# Nanobody design review: protein yippee-like

This site asks a binder to grip a surface that offers few large hydrophobic side chains. On the target, protein yippee-like from Otophysi, loops rich in cysteine, glycine and polar residues lie beside strands bearing valine, leucine, histidine and arginine. A partner has to cover the nonpolar patches while compensating the polar groups from which it displaces water.

Target sequence: MADYRNCSVLQCMTCNTVLGDSLGICGEVQSLQSIICLKVTEDVKVDKKLEMSLNGQLAFSTYQVLHCAGCHGAVGLALHSTPEHLSALRNLFLLRKELMNCYMLRSGTCVKASKVNFKHRPVDKNIKELKQDLEAQLKQVKILEEMMEKLYTDSVSVV

Starting nanobody: QVQLQESGGGLVQAGGSLRLSCAGSGRTGTIGLRAWFRQAPGKEREFVSSILIDNGSAVYRDSVKGRFTIARDNAANAVYLQMNSLKPEDTAVYYCAAQDAETFEFYWGQGTQVTVSS

A model of the two together, with the target as the first chain:
Amino acid sequence: MADYRNCSVLQCMTCNTVLGDSLGICGEVQSLQSIICLKVTEDVKVDKKLEMSLNGQLAFSTYQVLHCAGCHGAVGLALHSTPEHLSALRNLFLLRKELMNCYMLRSGTCVKASKVNFKHRPVDKNIKELKQDLEAQLKQVKILEEMMEKLYTDSVSVV
Amino acid sequence: QVQLQESGGGLVQAGGSLRLSCAGSGRTGTIGLRAWFRQAPGKEREFVSSILIDNGSAVYRDSVKGRFTIARDNAANAVYLQMNSLKPEDTAVYYCAAQDAETFEFYWGQGTQVTVSS
């Protein structure tokens, strides 16, 4: 079973559009046959419709379906509210393994994501740490953007 | 389960036109996407076009934009691919496909041969 750390990108199996990369992958949830992602590319379109599952592994969860921009195919879910046993997956992207290919860096080949192991760490801990890191990075970017806007405004203010 | 049946393939001269049809039957109520793929000898199957069943929004592979048009007939559980200005490079077996909006499972037709002679 190939290790996901050698994967550079996740591609839609249907049309080869890049939907994610290895930096965004934080594990998998086997019961949902899904790769857990903190972020996805702009070519993952989030359906505006909020849906709720009534049964199965996602019973009483709300979610939005994710679509590939290249072919419109459904490729996964974005979870919002969930029962407690799925709470670690809230506000994450779940890409279905059987709908993805991985580009493998060492071999330079694409393999089906179903043949790749994404389970190297306990999912709950890694997700919390990655969320905190991402939030901290976004806060720094916002601070830098505000500082750059102020500097630009000050430098342009005299005619 | 969903069954898909293609028809309308055949031999046509370059610059000509063909219209492919794909009839669907079975439990089609949760199908959200219909699509066409093609596979030329010695090549991998490639995406051609898709259409969303609910709103008719369509996408096309770049090499067929402006020449091919996908259309739906929801009452007939059918989709069509109008292929105009055909080129020898369009020669392939054309497959129709459907994706279930709830399970994300894909269903495939048997394929119909399209041959474009120069």
């Amino acid at each position: 079973m190939a290790d996901y750390r050698n994967c550079s990108v996740l591609q839609c199996m249907t049309c080869n559009t890049v939907l994610g990369d290895s930096l965004g992958i934080c594990g998998e949830v086997q019961s949902l046959q899904s790769i857990i992602c903190l972020k996805v590319t702009e070519d993952v379109k989030v359906d505006k419709k909020l849906e709720m599952s009534l049964n199965g592994q996602l019973a009483f969860s709300t979610y939005q379906v994710l679509h590939c921009a290249g072919c419109h195919g459904a490729v996964g879910l974005a979870l919002h509210s969930t029962p407690e046993h799925l709470s670690a997956l809230r506000n994450l992207f779940l890409l279905r393994k059987e709908l993805m290919n991985c580009y493998m860096l060492r071999s330079g080949t694409c393999v089906k994501a179903s043949k790749v192991n994404f389970k190297h760490r306990p999912v709950d801990k890694n997700i919390k740490e990655l969320k905190q890191d991402l939030e901290a990075q976004l806060k720094q970017v916002k601070i830098l953007e505000e500082m750059m806007e102020k500097l630009y405004t000050d430098s342009v203010s005299v005619v | 389960q969903v069954q898909l049946q293609e028809s309308g393939g055949g031999l046509v001269q370059a610059g000509g036109s063909l219209r492919l049809s794909c009839a669907g039957s079975g439990r089609t109520g949760t199908i959200g996407l219909r699509a066409w793929f093609r596979q030329a000898p010695g090549k991998e199957r490639e995406f051609v076009s898709s259409i969303l069943i609910d709103n008719g929004s369509a996408v096309y592979r770049d090499s067929v934009k402006g020449r091919f048009t996908i259309a739906r007939d929801n009452a007939a559980n059918a989709v069509y691919l109008q292929m105009n200005s055909l080129k020898p490079e369009d020669t392939a077996v054309y497959y129709c496909a459907a994706q279930d909006a709830e399970t994300f499972e894909f269903y495939w037709g048997q394929g119909t041969q399209v041959t474009v002679s120069s």

All structures and binding effects here are computed, and none is measured. Residues are numbered sequentially along each chain, not by an antibody convention.

In the starting model, the binder's CDR3 sets F104 against the target's strands and forms hydrogen bonds through Q99 and the backbone of T103. CDR1 and CDR2 meet the target loop containing C71 and H72, while framework residues F37 and F47 rest on target T14. This design is the first lead.

## Design 1: S57->F

Binder S57, in CDR2, only grazes target H72. S57->F is expected to weaken the complex with the target greatly.

The model cannot place this variant with confidence, so its contacts offer no explanation. A phenyl ring may simply be too bulky for this part of the loop. S57 stays.

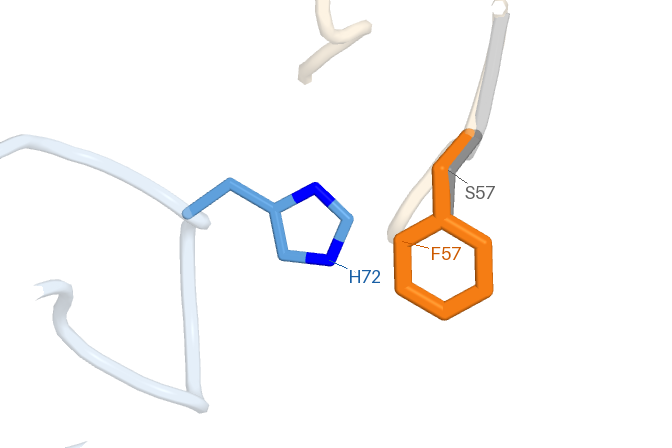
S57->F laid onto the earlier design's pose, with the old side chain in gray, the new one in orange and target H72 in blue. Here and below, any dashes link polar atoms that lie close in one sampled model; the text follows the consensus of the predictions, so the two can differ.

## Design 2: F106->I

Binder F106, in CDR3, makes marginal contact with target T14 and L99. Carrying F106->I, the binder is predicted to attach to the target far less firmly.

No reliable binding geometry emerges. Isoleucine is still hydrophobic, but it is shorter and branched near the backbone, which suggests that the ring's reach or flat face matters more than its light contacts imply. The mutation is dropped.

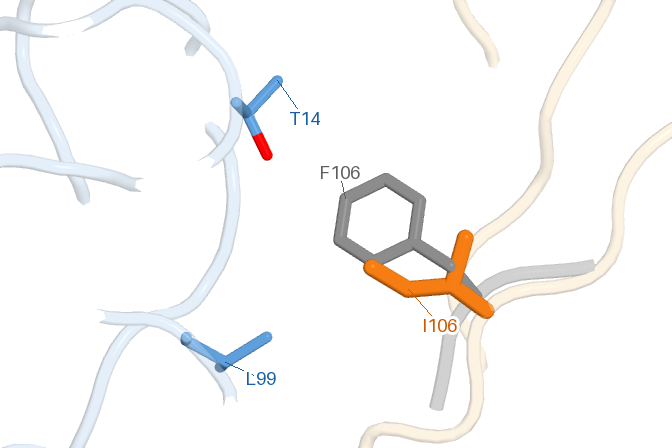
F106->I superimposed on the earlier design's pose, with target T14 and L99.

## Design 3: F106->W

The same binder phenylalanine, just within reach of target T14 and L99, becomes tryptophan. In comparison to the current lead, the binder carrying F106->W shows a large gain in predicted affinity.

W106 now packs against target T14, and the broader indole probably fills space that phenylalanine only borders. Elsewhere, binder V59 loses contact with target C71 and binder F104 with target V75, apparently at an affordable cost. This design becomes the current lead.

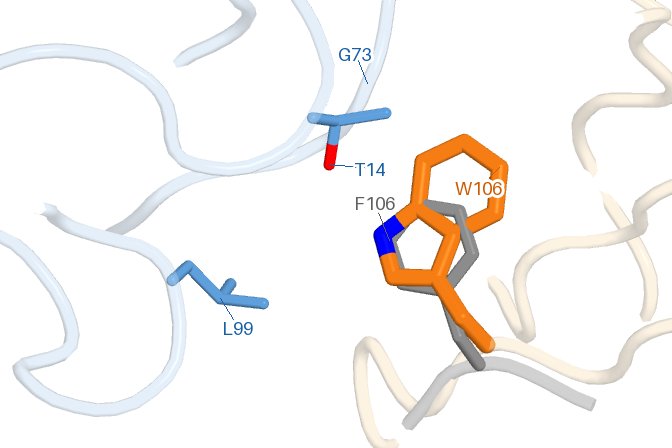
F106->W with target T14, G73 and L99.

## Design 4: S50->G

Binder S50, in CDR2, forms a hydrogen bond to the backbone of target C71. The computed effect of S50->G on binding is strongly negative.

The variant has no trustworthy pose. Glycine removes the hydroxyl and makes the main chain more flexible, so it may both leave a target backbone group without a partner and loosen CDR2. The lead keeps S50.

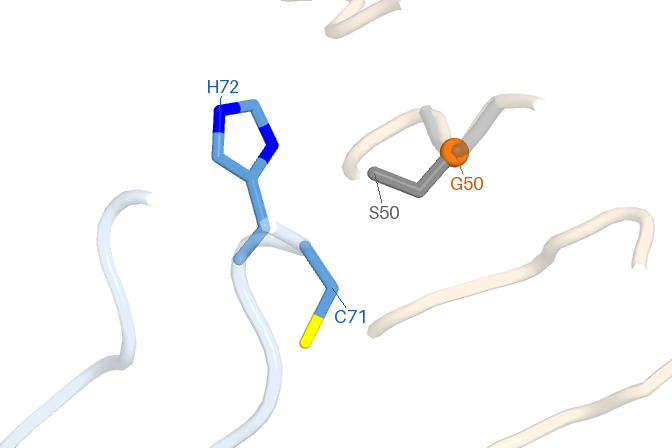
S50->G overlaid on the earlier design's pose, with target C71 and H72.

## Design 5: F104->L

Binder F104 lies against target V65, A74, G76, L77, R96 and L99. In the model, F104->L renders the binder much less potent at binding the target.

The resulting placement is uncertain. A flat ring can lie close over a strand where glycine leaves the backbone exposed, and leucine probably cannot cover the area around target G76 in the same way. F104 is retained.

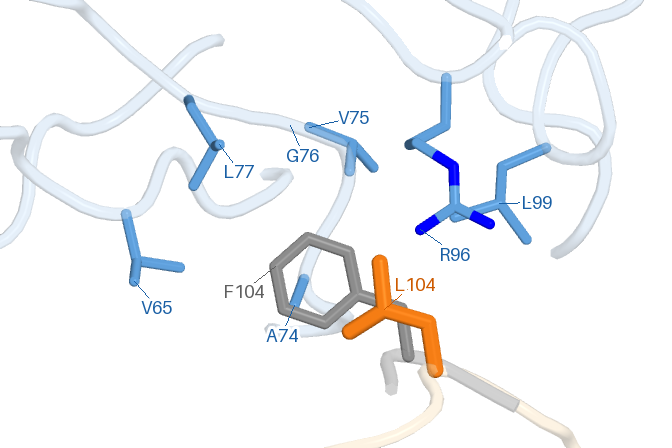
F104->L with target V65, A74 through L77, R96 and L99.

## Design 6: Q99->L

Binder Q99, in CDR3, contacts target G73 and A74 and hydrogen-bonds to the A74 backbone. Q99->L is expected to weaken the complex severely.

The model settles on no dependable arrangement. Leucine has roughly similar bulk but no amide, so the likely penalty is covering a polar backbone group without bonding to it. The lead is unchanged.

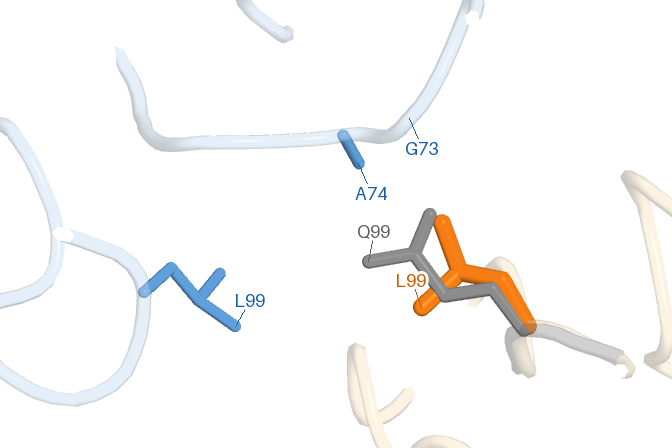
Q99->L laid onto the earlier design's pose, with target G73, A74 and L99.

## Design 7: W106->Q

Binder W106 rests on target T14 in the current lead. With W106->Q, the binder is predicted to hold the target far less firmly.

New contacts cannot be assigned reliably. Glutamine can form hydrogen bonds but has no broad nonpolar face. With isoleucine also falling short and tryptophan outranking phenylalanine, the position appears to reward a large aromatic surface. W106 stays.

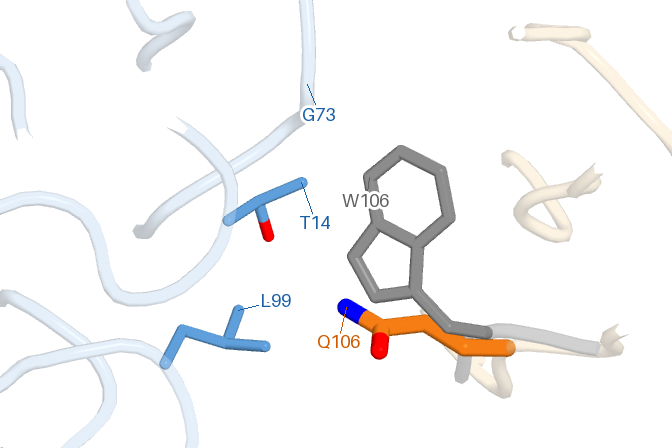
W106->Q superimposed on the earlier design's pose, with target T14, G73 and L99.

## Design 8: V59->F

Binder V59, in CDR2, sits against target H72. Relative to the current lead, the binder carrying V59->F shows a gain in modelled affinity.

F59 keeps that contact, plausibly offering the imidazole a wider face. The interface also shifts: binder W106 gains a hydrogen bond to target T14, and framework W108 now touches the same threonine. Binder L33 and L52 no longer pack against target H72, nor binder F47 against target C15. The benefit could come from the ring itself or from this resettling. F59 joins W106 in the new lead.

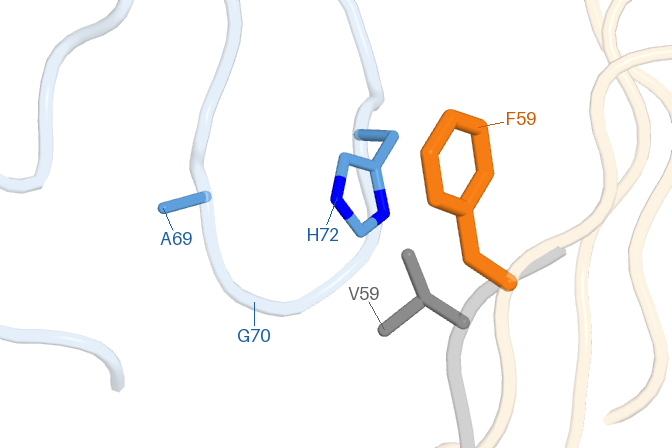
V59->F with target A69, G70 and H72.

## Design 9: F104->R

In this lead, binder F104 covers target A74, V75, G76, L77, R96 and L99. The predicted effect of F104->R on binding is sharply negative.

No convincing complex is found. Arginine would bring a positive charge onto a mostly nonpolar patch beside target R96, so both desolvation and repulsion are plausible costs. The mutation is not kept.

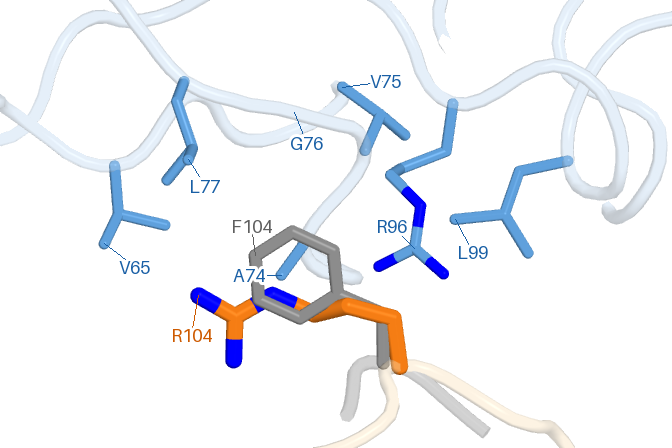
F104->R with target V65, A74 through L77, R96 and L99.

## Design 10: L33->I

Binder L33, in CDR1, now only brushes target C71, H72 and G73. L33->I is predicted to render the binder less potent at binding the target.

I33 does pack against target H72, so the contacts do not explain the loss. Moving the branch closer to the backbone may disturb the binder's own packing. The lead keeps L33.

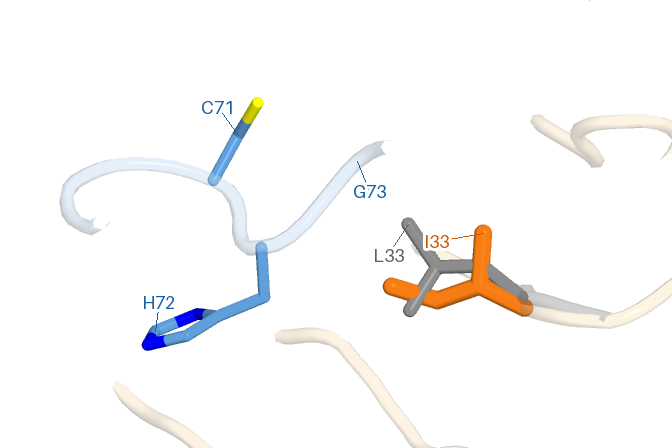
L33->I with target C71, H72 and G73.

## Design 11: L33->D

The same binder leucine, at the fringe of target C71, H72 and G73, becomes aspartate. L33->D is expected to weaken the complex substantially.

The pose is too uncertain to interpret. A short carboxylate is costly to shield from water, and its penalty exceeds that of isoleucine, suggesting that nonpolar character matters here as well as shape. L33 again stays.

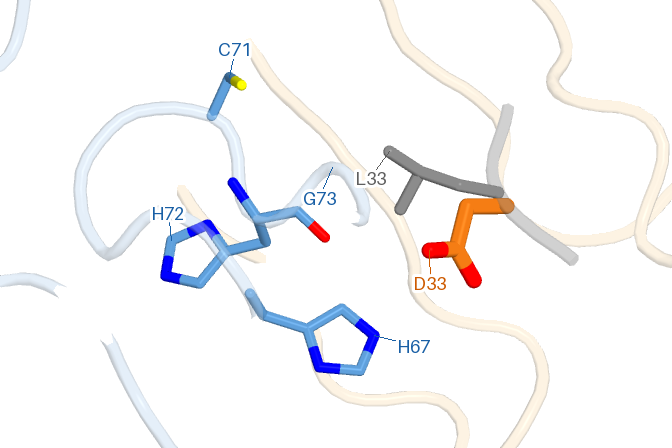
L33->D overlaid on the earlier design's pose, with target H67, C71, H72 and G73.

## Design 12: Q99->E

Binder Q99 still lies along target G73 and A74, bonded to the A74 backbone. Carrying Q99->E, the binder is expected to attach far less firmly.

The model gives no secure placement. Glutamate nearly preserves the shape, but it adds a charge and cannot ordinarily donate a hydrogen bond. Leucine also lacks a donor, so both results point to the amide NH2 as the likely requirement. Q99 is retained.

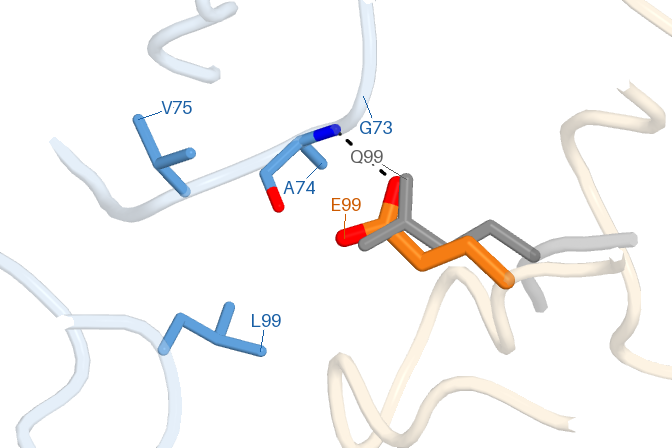
Q99->E with target G73, A74, V75 and L99.

## Design 13: F104->N

Binder F104, spread across target A74 through L77, R96 and L99, becomes a small amide. Compared with the current lead, the binder carrying F104->N shows a large loss of computed affinity.

N104 hydrogen-bonds to target R96 and touches target L99, but the packing along A74 through L77 is gone. The polar bond seems a poor exchange for that coverage, consistent with leucine and arginine also failing to replace the ring. F104 stays.

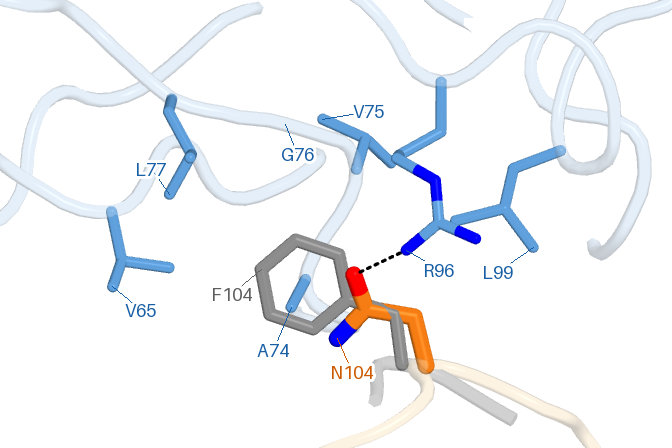
F104->N with target V65, A74 through L77, R96 and L99.

## Design 14: F59->M

Binder F59 presses against target H72. The modelled effect of F59->M on binding is negative.

M59 still reaches target H72, and binder L33 and L52 regain their contacts with it, so a more crowded contact is not necessarily a better one. Since both methionine and valine rank below phenylalanine, an aromatic face probably suits this position better than an aliphatic chain. F59 is kept.

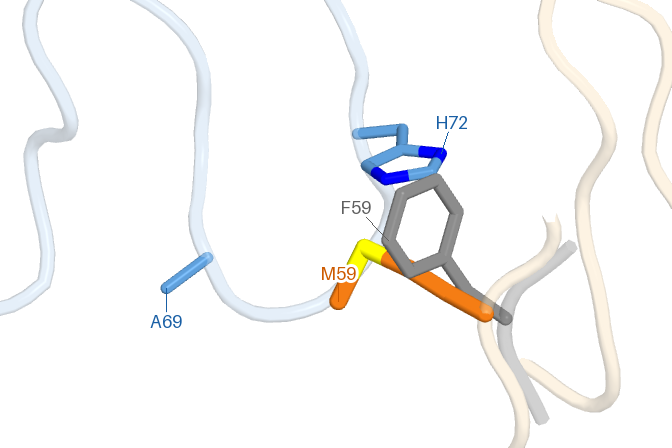
F59->M with target A69 and H72.

## Design 15: L52->F

Binder L52, in CDR2, has no persistent contact with the target in the current lead. L52->F is predicted to make the binder more potent at binding the target.

F52 reaches both target H67 and H72. The larger, planar side chain probably closes a gap left by leucine, and aromatic rings are good packing partners for histidine. This design becomes the current lead, carrying F52, F59 and W106.

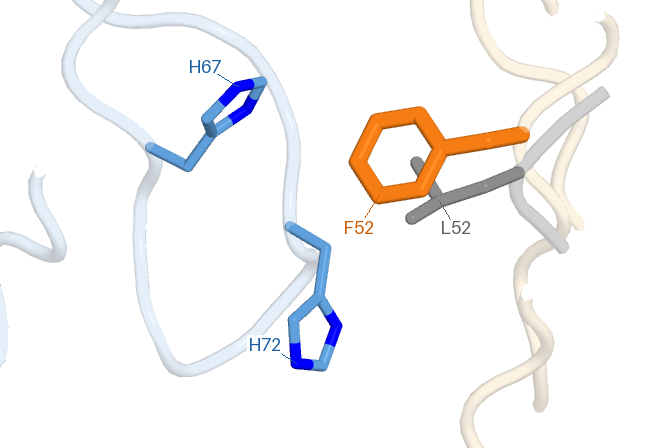
L52->F with target H67 and H72.

## Design 16: G29->S

Binder G29, in CDR1, makes no lasting contact with the target. G29->S is expected to leave the strength of the complex essentially unchanged.

S29 also stays clear of the target, and the loop appears to accept a small side chain without benefiting from it. The mutation is not carried forward.

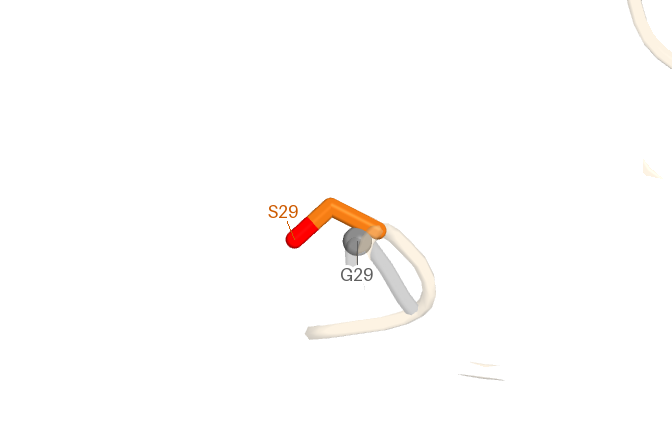
G29->S, with no target residue close enough to be drawn.

## The final design and what the target favors

The best design overall is design 15, L52->F/V59->F/F106->W relative to the start. Its predicted binding is far better than that of the starting nanobody, and its interface is modelled with confidence.

Final sequence: QVQLQESGGGLVQAGGSLRLSCAGSGRTGTIGLRAWFRQAPGKEREFVSSIFIDNGSAFYRDSVKGRFTIARDNAANAVYLQMNSLKPEDTAVYYCAAQDAETFEWYWGQGTQVTVSS

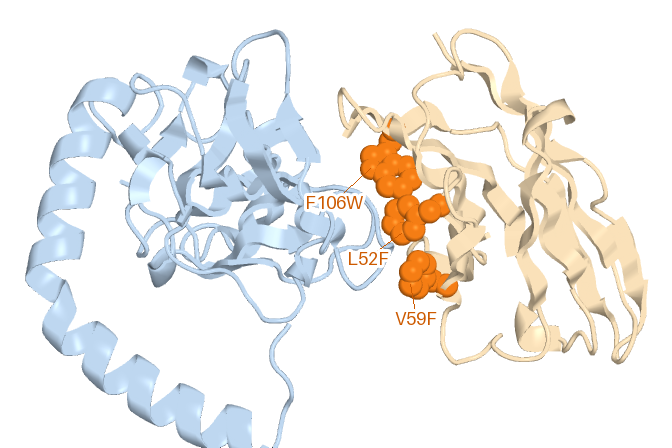
The whole final complex, with the target in pale blue, the binder in pale orange and the side chains of L52->F/V59->F/F106->W as orange spheres.

The predictions favor aromatic side chains on three parts of this target. Binder F104 covers the patch formed by target A74 through L77, R96 and L99. Binder W106 packs against target T14 and G73 and hydrogen-bonds to T14, which framework F37 and W108 also touch. Binder F52 and F59 meet target H72, with F52 extending to H67, while framework F47 lies on nearby target G70 and C71.

They also favor specific polar partners for the target's backbone: the hydroxyl of binder S50 for target C71, and the neutral amide of binder Q99 for target A74. Further hydrogen bonds join the binder's T103 backbone to target R96, binder E44 to target N16 and binder R45 to the target's T14 backbone, although no mutation tests their importance.

The changes to avoid, on these predictions, are trading the rings at binder positions 59, 104 and 106 for nonaromatic side chains, removing the hydrogen-bonding groups at 50 and 99, and introducing an acid at 33 or 99 or arginine at 104. Light contact does not make a position free to vary, since binder position 33 prefers leucine even to isoleucine and position 57 prefers serine to phenylalanine.